# Designing an antibody against a bacterial imine deaminase: a review of the interface

The target was the reactive intermediate/imine deaminase from Bacteria, and the sequence used may be one domain of it. The binder was an antibody Fv, a paired heavy and light chain. The site posed a mixed chemical problem. Lysines and arginines sat close to aspartates and glutamates, with small greasy patches between them, spread over helices and flexible-looking loops. A binder had to answer charge of both signs and still bury some hydrophobic surface.

Both the structures and the effects on binding described here are computed, not measured: plausible, but untested at the bench.

Target sequence: MEKTVIKTNKAPVPVARYSQGIKIGNMLYTQGTIALDPQTNKMVEGDIIVQTKRVFESLTAILDSAGMKPEDVIKANVYVSDLKDFQEFNKLYNAYFPADPPPVRTTVQAKLPLNALVEVEVVAWKA

Starting design, heavy chain then light chain: VH: EVQLVESGGGLVQPGRSLKLSCLASGSGLSLGSMKWIRQAPGKGLEWVASILQSGSSTYYADTVKGRFTISRDNARNTLYLQMTSLRSEDTALYYCAAEVYSGSSSEQEFWGPGTVVTVSS VL: EIVLTQSPTTMAASPGEKVTLNCLASSSIEFITWYQQKSGASPKLWIYGTSKLASGVPNRFSGSGSGTSYSLAISSMEAEDVATYYCLHDLFKYPHTFGAGTKLELK

This is the structural model for those sequences.
């Protein structure tokens, strides 16, 4: 199987040595995404709701560039800087992945780059 | 200070077309998603269309799907609504609204004063 | 499509009274957004994420709810609170839908 590098200016361009996404066969693996504005490459200032919306918009752009949609996501790794934000994050997460079955998920607390409140990476599959 | 100003409204006959524009201005302006909301005279608010910052993710109310096209030009901070096959029920004040990323910790959304579209024989 | 039913349609309150406006969703949702619209003016974002106050909104306002039942409350009515209040369902789900609004008047 050949791997395809996924690149889009609709999501933040990499600031270090990584790809926004790698597709191999029917599988897509995305970067960890924080709430960077893709036009300025700076953190969007805001609370967990604002940052999570920006994160999911960037993930959607990466999925779109690979010919996929949020319903094709099978795994989500979630990193929150403070678990006090988890319940509000989870409401946005549930709204973003409403279809059954939902992706498998891991959520942990971690100190994140640029003092981000949340970071999400996903794995997607489409037949 | 962020300002949104809509333009392009007017009186048109049924079946005709109009293109609405919305210019966002302000220092250090950083826009997220944008949308068109309409309000018929004496009525409540109706969502018309939304466009995400990417410009490729667009969504429409069922009542306008296939007739209206939302687009944006991020270099000019301008939102558009191309309306075709206009009907009398499209008569409304059309508002532009935009999410703005600012130094505030809370969500910010700004609205213009609206532009009037009247569809009448 | 989610239908939002706001009640009451019209409400009057005296200065200092507690006010509660209701928004009922046709099926379970995760968040509600509230807008304030004064006569002759554009709507303003008032409450987002069910309970978060938008910038500049007085602390006498609060939002609450879950599932199908949501509300906006004013702990002590003031004359400047006279407006029509709309609830909106808009988080990642389309179409976005507004309630019909509740007109709040001064008694």
């Amino acid at each position: 199987m050949e791997k395809t590098v996924i690149k889009t200016n609709k999501a933040p361009v990499p600031v270090a040595r990584y790809s926004q996404g790698i597709k191999i066969g029917n599988m897509l693996y995305t970067q960890g995404t924080i709430a960077l504005d893709p036009q300025t490459n700076k953190m969007v200032e805001g609370d967990i709701i604002v940052q999570t919306k920006r994160v999911f918009e960037s993930l959607t752009a990466i999925l779109d560039s690979a010919g996929m949609k949020p319903e094709d996501v099978i795994k989500a790794n979630v990193y929150v800087s403070d678990l006090k934000d988890f319940q509000e994050f989870n409401k946005l997460y549930n709204a973003y992945f409403p279809a059954d079955p939902p992706p498998v998920r891991t959520t942990v607390q971690a100190k994140l780059p640029l003092n981000a409140l949340v970071e999400v990476e996903v794995v997607a599959w489409k037949a | 200070e962020v300002q949104l100003v809509e333009s392009g409204g007017g009186l048109v006959q049924p079946g005709r077309s109009l293109k609405l524009s919305c210019l966002a201005s302000g220092s250090g302006l950083s826009l997220g998603s944008m949308k068109w909301i309409r309000q018929a005279p004496g009525k409540g608010l109706e969502w018309v269309a939304s466009i995400l910052q990417s410009g490729s993710s667009t969504y429409y109310a069922d009542t306008v799907k296939g007739r209206f096209t939302i687009s944006r030009d991020n270099a000019r901070n301008t939102l558009y609504l191309q309306m075709t096959s206009l009907r009398s029920e499209d008569t409304a004040l059309y508002y532009c609204a935009a999410e703005v990323y600012s130094g505030s910790s809370s969500e910010q959304e700004f609205w213009g004063p609206g532009t009037v579209v009247t569809v009448s024989s | 499509e989610i239908v939002l039913t706001q009640s009451p349609t019209t409400m009057a309150a005296s200065p200092g009274e507690k006010v509660t406006l209701n928004c009922l969703a046709s099926s379970s949702i995760e968040f509600i957004t509230w807008y304030q619209q004064k006569s002759g003016a554009s709507p303003k974002l008032w409450i987002y994420g069910t309970s978060k106050l938008a910038s500049g909104v007085p602390n006498r306002f609060s939002g609450s709810g879950s599932g199908t039942s949501y509300s906006l409350a004013i702990s002590s009515m003031e004359a400047e609170d006279v407006a029509t209040y709309y609830c909106l369902h808009d988080l990642f789900k389309y179409p976005h839908t507004f309630g019909a609004g509740t007109k709040l008047e001064l008694k």

Residues are numbered sequentially along each chain shown, not by an antibody numbering scheme. Each variant was compared with the incumbent, the best design up to that point.

## Heavy-chain CDR-H3, facing V50 and K53

The first variant carried S106R/E107L in the heavy chain. In the starting design, heavy-chain S106 made only light contact with target D47 and V50. Its neighbor E107 lay against V50 and formed a salt bridge with K53.

Once S106R/E107L was introduced, the binder became a tighter binder by prediction, and both substitutions were carried forward. L107 still covered V50 but had given up the salt bridge, while R106 settled on no steady partner. A leucine may simply suit greasy V50 better than a charged glutamate did, but the contacts don't fully explain the gain, and the two changes were not separated.

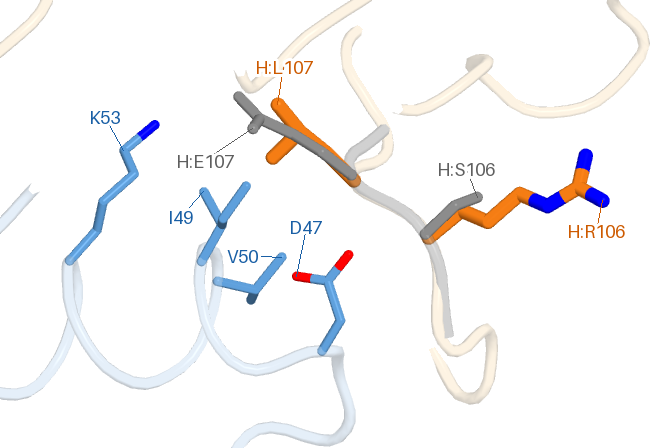
Heavy-chain S106R and E107L, old side chains gray and new ones orange, with target residues D47, I49, V50 and K53 in blue. In every panel, a dashed line is a polar contact in that particular model; a bond that most other predictions lack is treated as absent in the text.

## Light-chain CDR-L1, over I49, K91 and L92

The next variant changed light-chain F31 to methionine. F31 had rested on target I49, K91 and L92, a surface that is mostly aliphatic.

Carrying F31M, the binder was predicted to bind better than the incumbent, and the substitution was kept. M31 touched the same three residues, so the gain did not come from a new partner. One inference is that a flexible, unbranched side chain followed this aliphatic surface more closely than a flat aromatic ring.

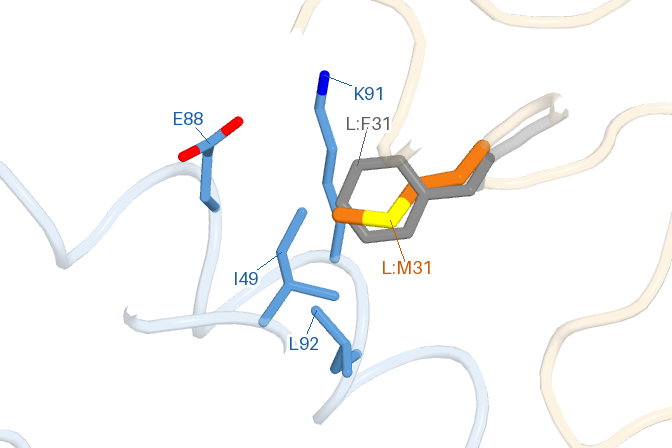
Light-chain F31M beside target residues I49, E88, K91 and L92.

## Heavy-chain CDR-H2 and CDR-H3, around K10, D37 and R54

S54Q/Y101I altered two heavy-chain loops together. S54, in CDR-H2, touched target K10 and also bonded to it through its backbone. Y101, in CDR-H3, lay against D37, V44 and R54.

Taken together, S54Q/Y101I appeared in the model to favor binding, and the pair joined the incumbent. Q54 now reached P38 as well as K10, and I101 held the same three neighbors as the tyrosine. Nearby, heavy-chain S33 gained a hydrogen bond to K53, and Q53 exchanged its bond to D37 for one to the backbone of K10. The longer Q54 side chain probably helped by covering more of the loop, though neither substitution was tested alone.

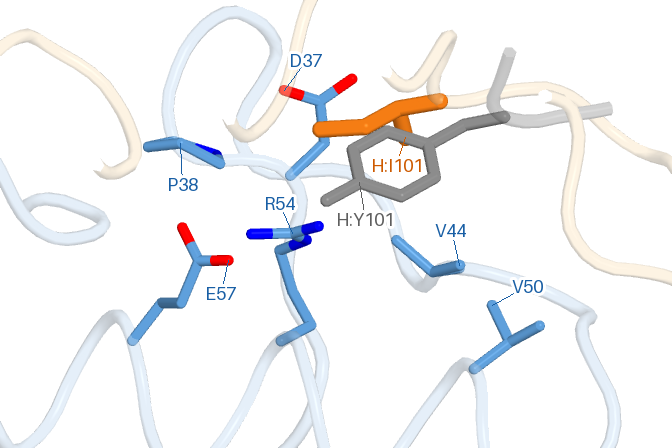
Heavy-chain Y101I with target residues D37, P38, V44, V50, R54 and E57.

## Heavy-chain CDR-H1, above K53 and E57

L31I/G32R came next in the heavy chain. L31 had no steady contact with the target, and G32 only grazed R54.

For the L31I/G32R variant, predicted binding probably deteriorated, and by a large margin, so the incumbent was retained. I31 still found no partner. R32 formed a salt bridge with E57 but also sat close to K53, a like charge, and the S33 bond to K53 was lost. The likely reason is that repulsion and disruption cost more than the new salt bridge returned.

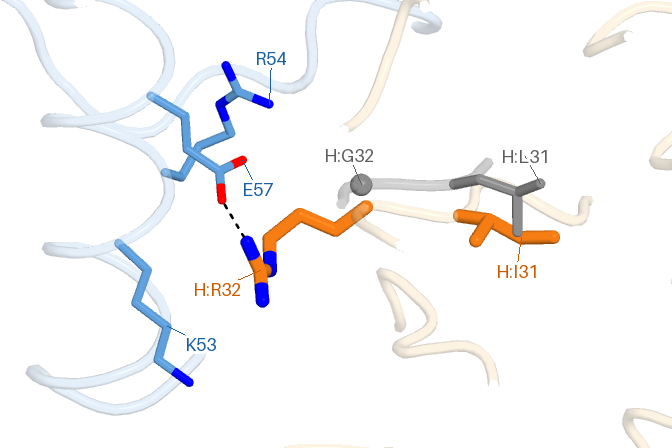
Heavy-chain L31I and G32R near target residues K53, R54 and E57.

## Heavy-chain CDR-H3 again, beside D47

R106Y revisited a position changed earlier. In the incumbent, heavy-chain R106 made slight contact with target D47 and V50.

For the R106Y variant, the strength of binding was predicted to shrink, and R106 stayed. Y106 touched V50 only lightly and had left D47. Arginine's positive charge may have been mildly useful near the acidic D47, an advantage that tyrosine lacks; with contacts this thin, that remains tentative.

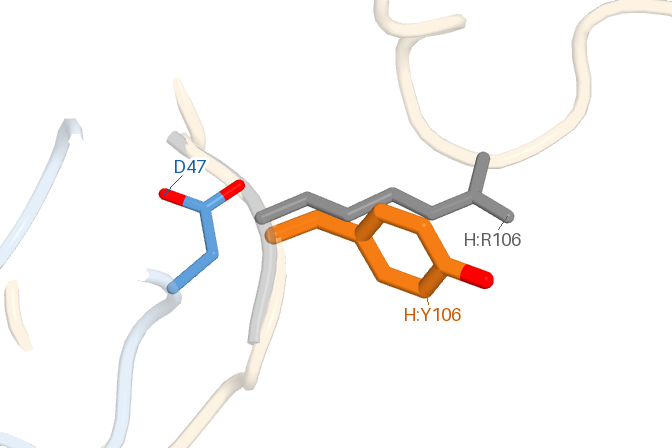
Heavy-chain R106Y near target residue D47.

## Heavy-chain CDR-H2, between K10 and E57

Q53K replaced a well-connected residue. The side chain of heavy-chain Q53 bonded to target R54, S58 and the backbone of K10, its backbone bonded to E57, and it also lay against P38 and E57.

Q53K, when placed in the incumbent, shifted predicted binding unfavorably and strongly, so it was not adopted. K53 of the heavy chain made a salt bridge with D37 and a hydrogen bond to Q39, but the links to K10, R54, S58 and E57 were gone. A neutral amide could serve this crowded polar spot in several ways at once; a positive charge next to R54 and K10 probably could not.

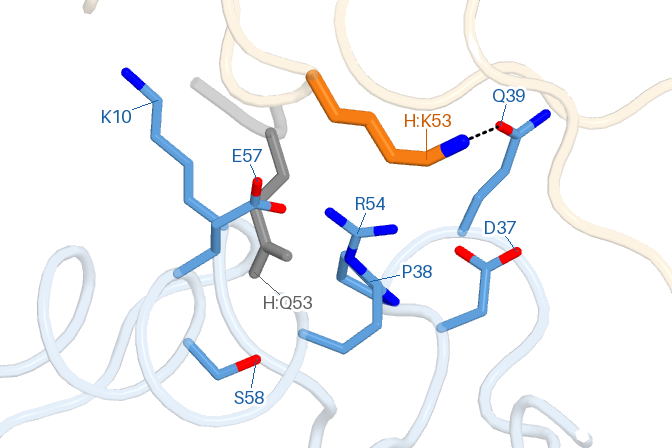
Heavy-chain Q53K among target residues K10, D37, P38, Q39, R54, E57 and S58.

## The light-chain framework tyrosine, at D47 and I49

L29M/Y48H combined a heavy-chain change with a light-chain one. Heavy-chain L29 bonded through its backbone to target Q39. Light-chain Y48 hydrogen-bonded to D47 and lay over both D47 and I49.

Once L29M/Y48H was introduced, the binder became a much weaker binder by prediction, and the incumbent stood. Neither M29 nor H48 kept a steady contact. The smaller, more polar histidine probably covered I49 poorly, but this variant could not apportion the loss between the two chains.

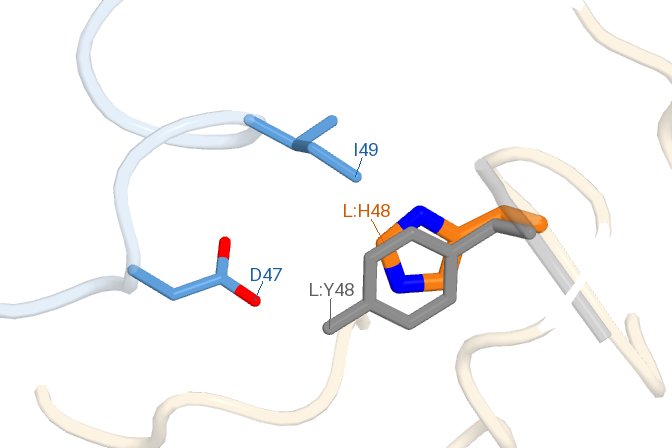
Light-chain Y48H with target residues D47 and I49.

Y48F then tested the same light-chain position alone, removing only the hydroxyl group from the tyrosine described above.

Carrying Y48F, the binder was predicted to bind far worse than the incumbent, so Y48 was retained. F48 still covered I49 but had lost its hydrogen bond to D47. Light-chain K52 picked up a salt bridge with D47, which evidently did not compensate in the model. The polar hydroxyl therefore seems to matter as well as the ring.

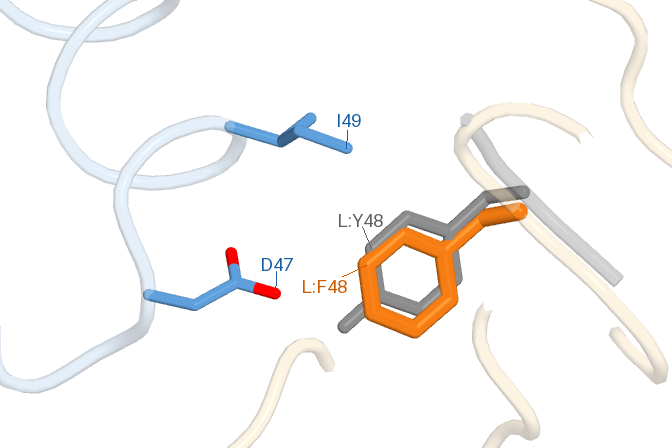
Light-chain Y48F with target residues D47 and I49.

## Heavy-chain CDR-H3, from D37 to E57

I101L exchanged one aliphatic residue for another of the same size. Heavy-chain I101 sat firmly against target D37, V44 and R54.

Taken on its own, I101L appeared in the model to disfavor binding, and I101 was kept. L101 made only marginal contact with D37 and V44 and none with R54. Since the two side chains are equally greasy, shape is the likelier cause.

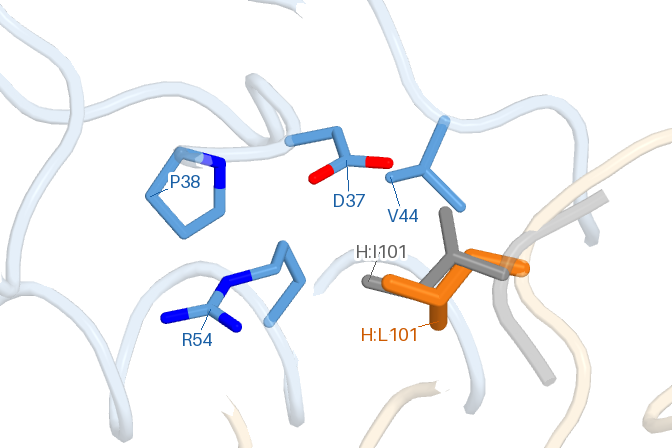
Heavy-chain I101L near target residues D37, P38, V44 and R54.

The following variant, E99I/S104T, changed two more residues of this loop. Heavy-chain E99 formed salt bridges with target K53 and R54, despite having the like-charged E57 nearby. S104 lightly touched E45 and G46.

For the E99I/S104T variant, predicted binding probably deteriorated sharply, and neither change was carried forward. I99 had no steady contact, while T104 behaved much as the serine had. Losing a negative charge between two positive residues is the likely cause, although E99I was not tested alone.

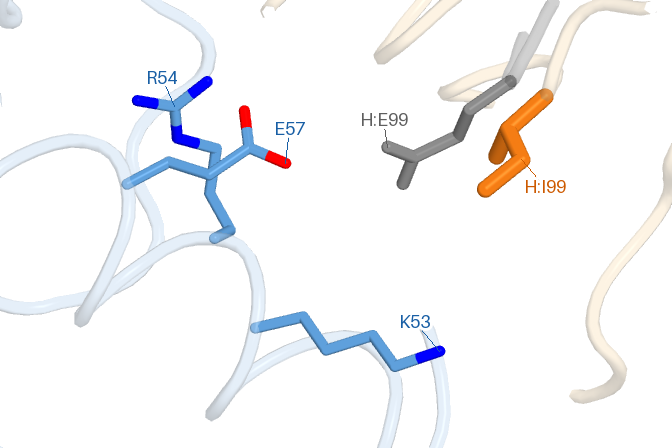
Heavy-chain E99I with target residues K53, R54 and E57.

## CDR-H1 and CDR-L1, at K53 and K91

S33M/E30T paired a heavy-chain change with a light-chain one. Heavy-chain S33 hydrogen-bonded to target K53, and light-chain E30 lay against K91 and N94.

For the S33M/E30T variant, the predicted strength of binding shrank considerably, so the incumbent remained in place. M33 kept only a faint contact with E57. T30 gained a hydrogen bond to the backbone of K91 but no longer covered N94. Greasy methionine could not replace serine's polar bond to K53, a plausible reason, though the share owed to E30T is unknown.

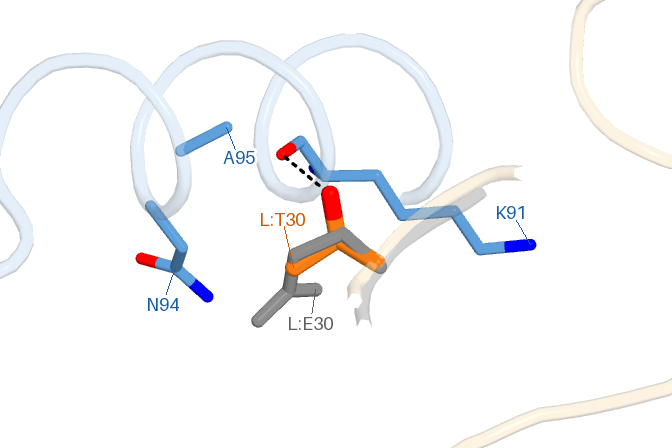
Light-chain E30T near target residues K91, N94 and A95.

## Heavy-chain CDR-H2, along K10, P38 and A61

Q54S/R106I changed two heavy-chain positions already visited. Q54 covered target K10 and P38, while R106 touched D47 and V50 lightly.

Q54S/R106I, when placed in the incumbent, shifted predicted binding unfavorably by a wide margin, and both residues were left as they were. S54 reached K10 but not P38, and I106 had no steady contact. The shorter side chain probably left part of the loop uncovered; the two effects were not separated.

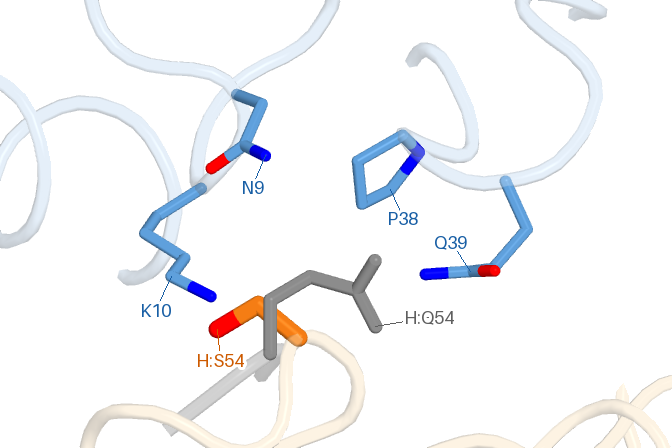
Heavy-chain Q54S with target residues N9, K10, P38 and Q39.

S56N/K93Y joined heavy-chain CDR-H2 to light-chain CDR-L3. Heavy-chain S56 fitted against target K10 and A61, and light-chain K93 just reached A95.

Once S56N/K93Y was introduced, the binder became a weaker binder by prediction, and the incumbent was unchanged. N56 kept A61 and added a hydrogen bond to D64, but lost K10; Y93 rested more fully on A95. These local gains did not explain the result, though Q53 had also lost its bonds to E57 and the backbone of K10.

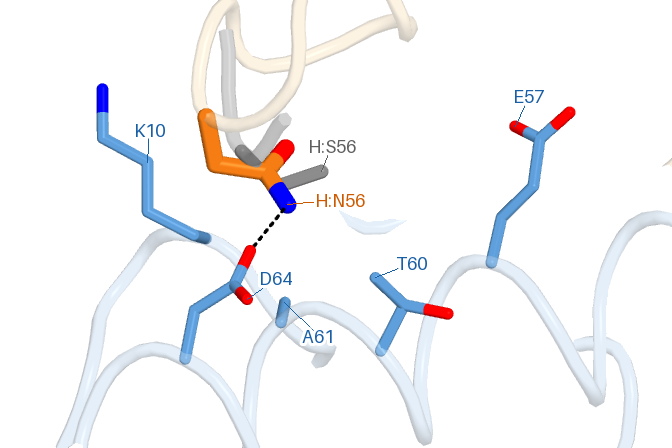
Heavy-chain S56N, from the variant that also carried light-chain K93Y, with target residues K10, E57, T60, A61 and D64.

S56N was then tried alone, against the same serine contacts with K10 and A61.

Carrying S56N, the binder was again predicted to bind worse than the incumbent, and S56 stayed. This time N56 touched K10 but not A61, and the S33 bond to K53 was missing. The bulkier asparagine probably fitted less well than the small serine. The effect of K93Y remained unresolved.

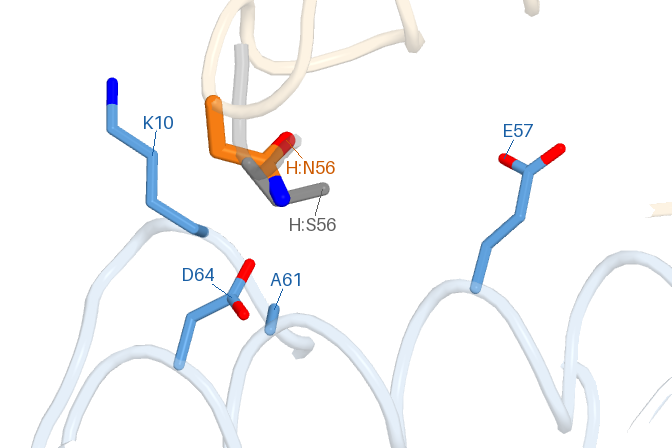
Heavy-chain S56N alone, with target residues K10, E57, A61 and D64.

## Heavy-chain CDR-H3 and light-chain CDR-L2, at D47 and E88

S105F/G49K placed larger residues at two positions. Heavy-chain S105 shared a backbone-to-backbone hydrogen bond with target D47, and light-chain G49 skirted I49 and E88.

Taken together, S105F/G49K appeared in the model to disfavor binding strongly, and the incumbent was kept. The model did not place either new residue reliably, so there were no new contacts to interpret. Added bulk where small residues had sat close to the target is a possible cause, but not an established one.

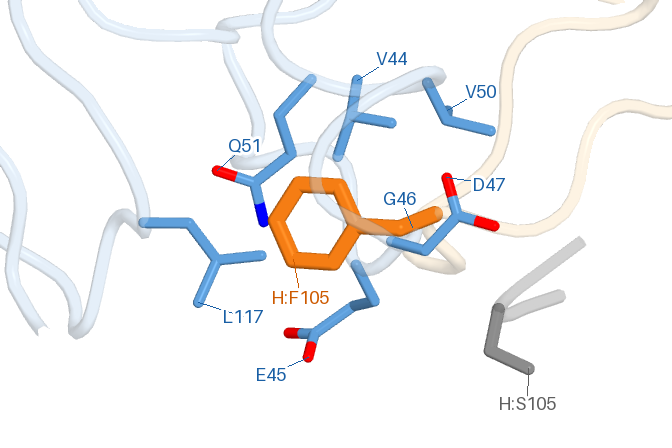
Heavy-chain S105F laid onto the earlier design's pose, with target residues V44, E45, G46, D47, V50, Q51 and L117.

## The resulting design

The overall best design carried S54Q, Y101I, S106R and E107L in the heavy chain and F31M in the light chain. It was predicted to bind far better than the starting design.

Final design, heavy chain then light chain: VH: EVQLVESGGGLVQPGRSLKLSCLASGSGLSLGSMKWIRQAPGKGLEWVASILQQGSSTYYADTVKGRFTISRDNARNTLYLQMTSLRSEDTALYYCAAEVISGSSRLQEFWGPGTVVTVSS VL: EIVLTQSPTTMAASPGEKVTLNCLASSSIEMITWYQQKSGASPKLWIYGTSKLASGVPNRFSGSGSGTSYSLAISSMEAEDVATYYCLHDLFKYPHTFGAGTKLELK

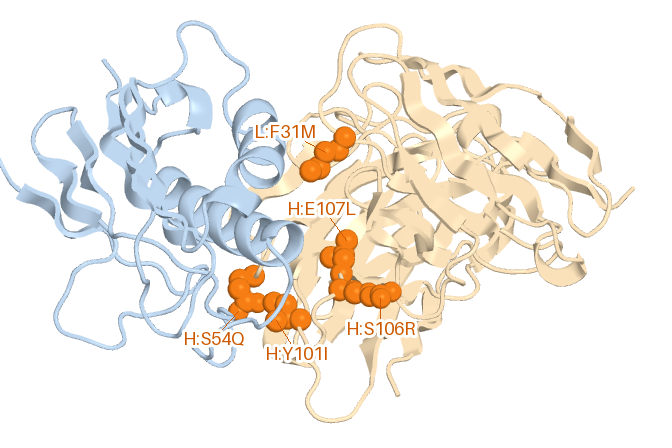
The whole final complex, target pale blue and binder pale orange, with the side chains that differ from the start shown as orange spheres.

## What this target wants from a binder

The predictions favored a polar, closely fitted heavy chain. At heavy-chain 53, a neutral glutamine that could bond to several target residues was preferred to lysine. At 54, glutamine's reach over K10 and P38 looked better than serine's, although every test there included another change. At 56, small serine was favored over asparagine. S33, bonded to K53, and E99, bridging K53 and R54, both looked worth keeping, with the caution that each was changed only alongside another residue.

In CDR-H3, position 101 favored isoleucine over leucine, and leucine at 107 suited V50 within a successful pair. Arginine at 106 was preferred to tyrosine, though its contacts were too slight to say firmly why.

On the light chain, Y48 needed both its ring over I49 and its hydroxyl for D47, while position 31 favored flexible methionine over phenylalanine. K52, paired with E88, was never varied.

The predictions advise against adding positive charge near K53 or R54, trading polar bonds for grease, and placing bulk where S105 and G49 approach the target. Several of these lessons rest on paired substitutions, so single changes at heavy-chain 33, 99 and 105 would be the most informative to examine next.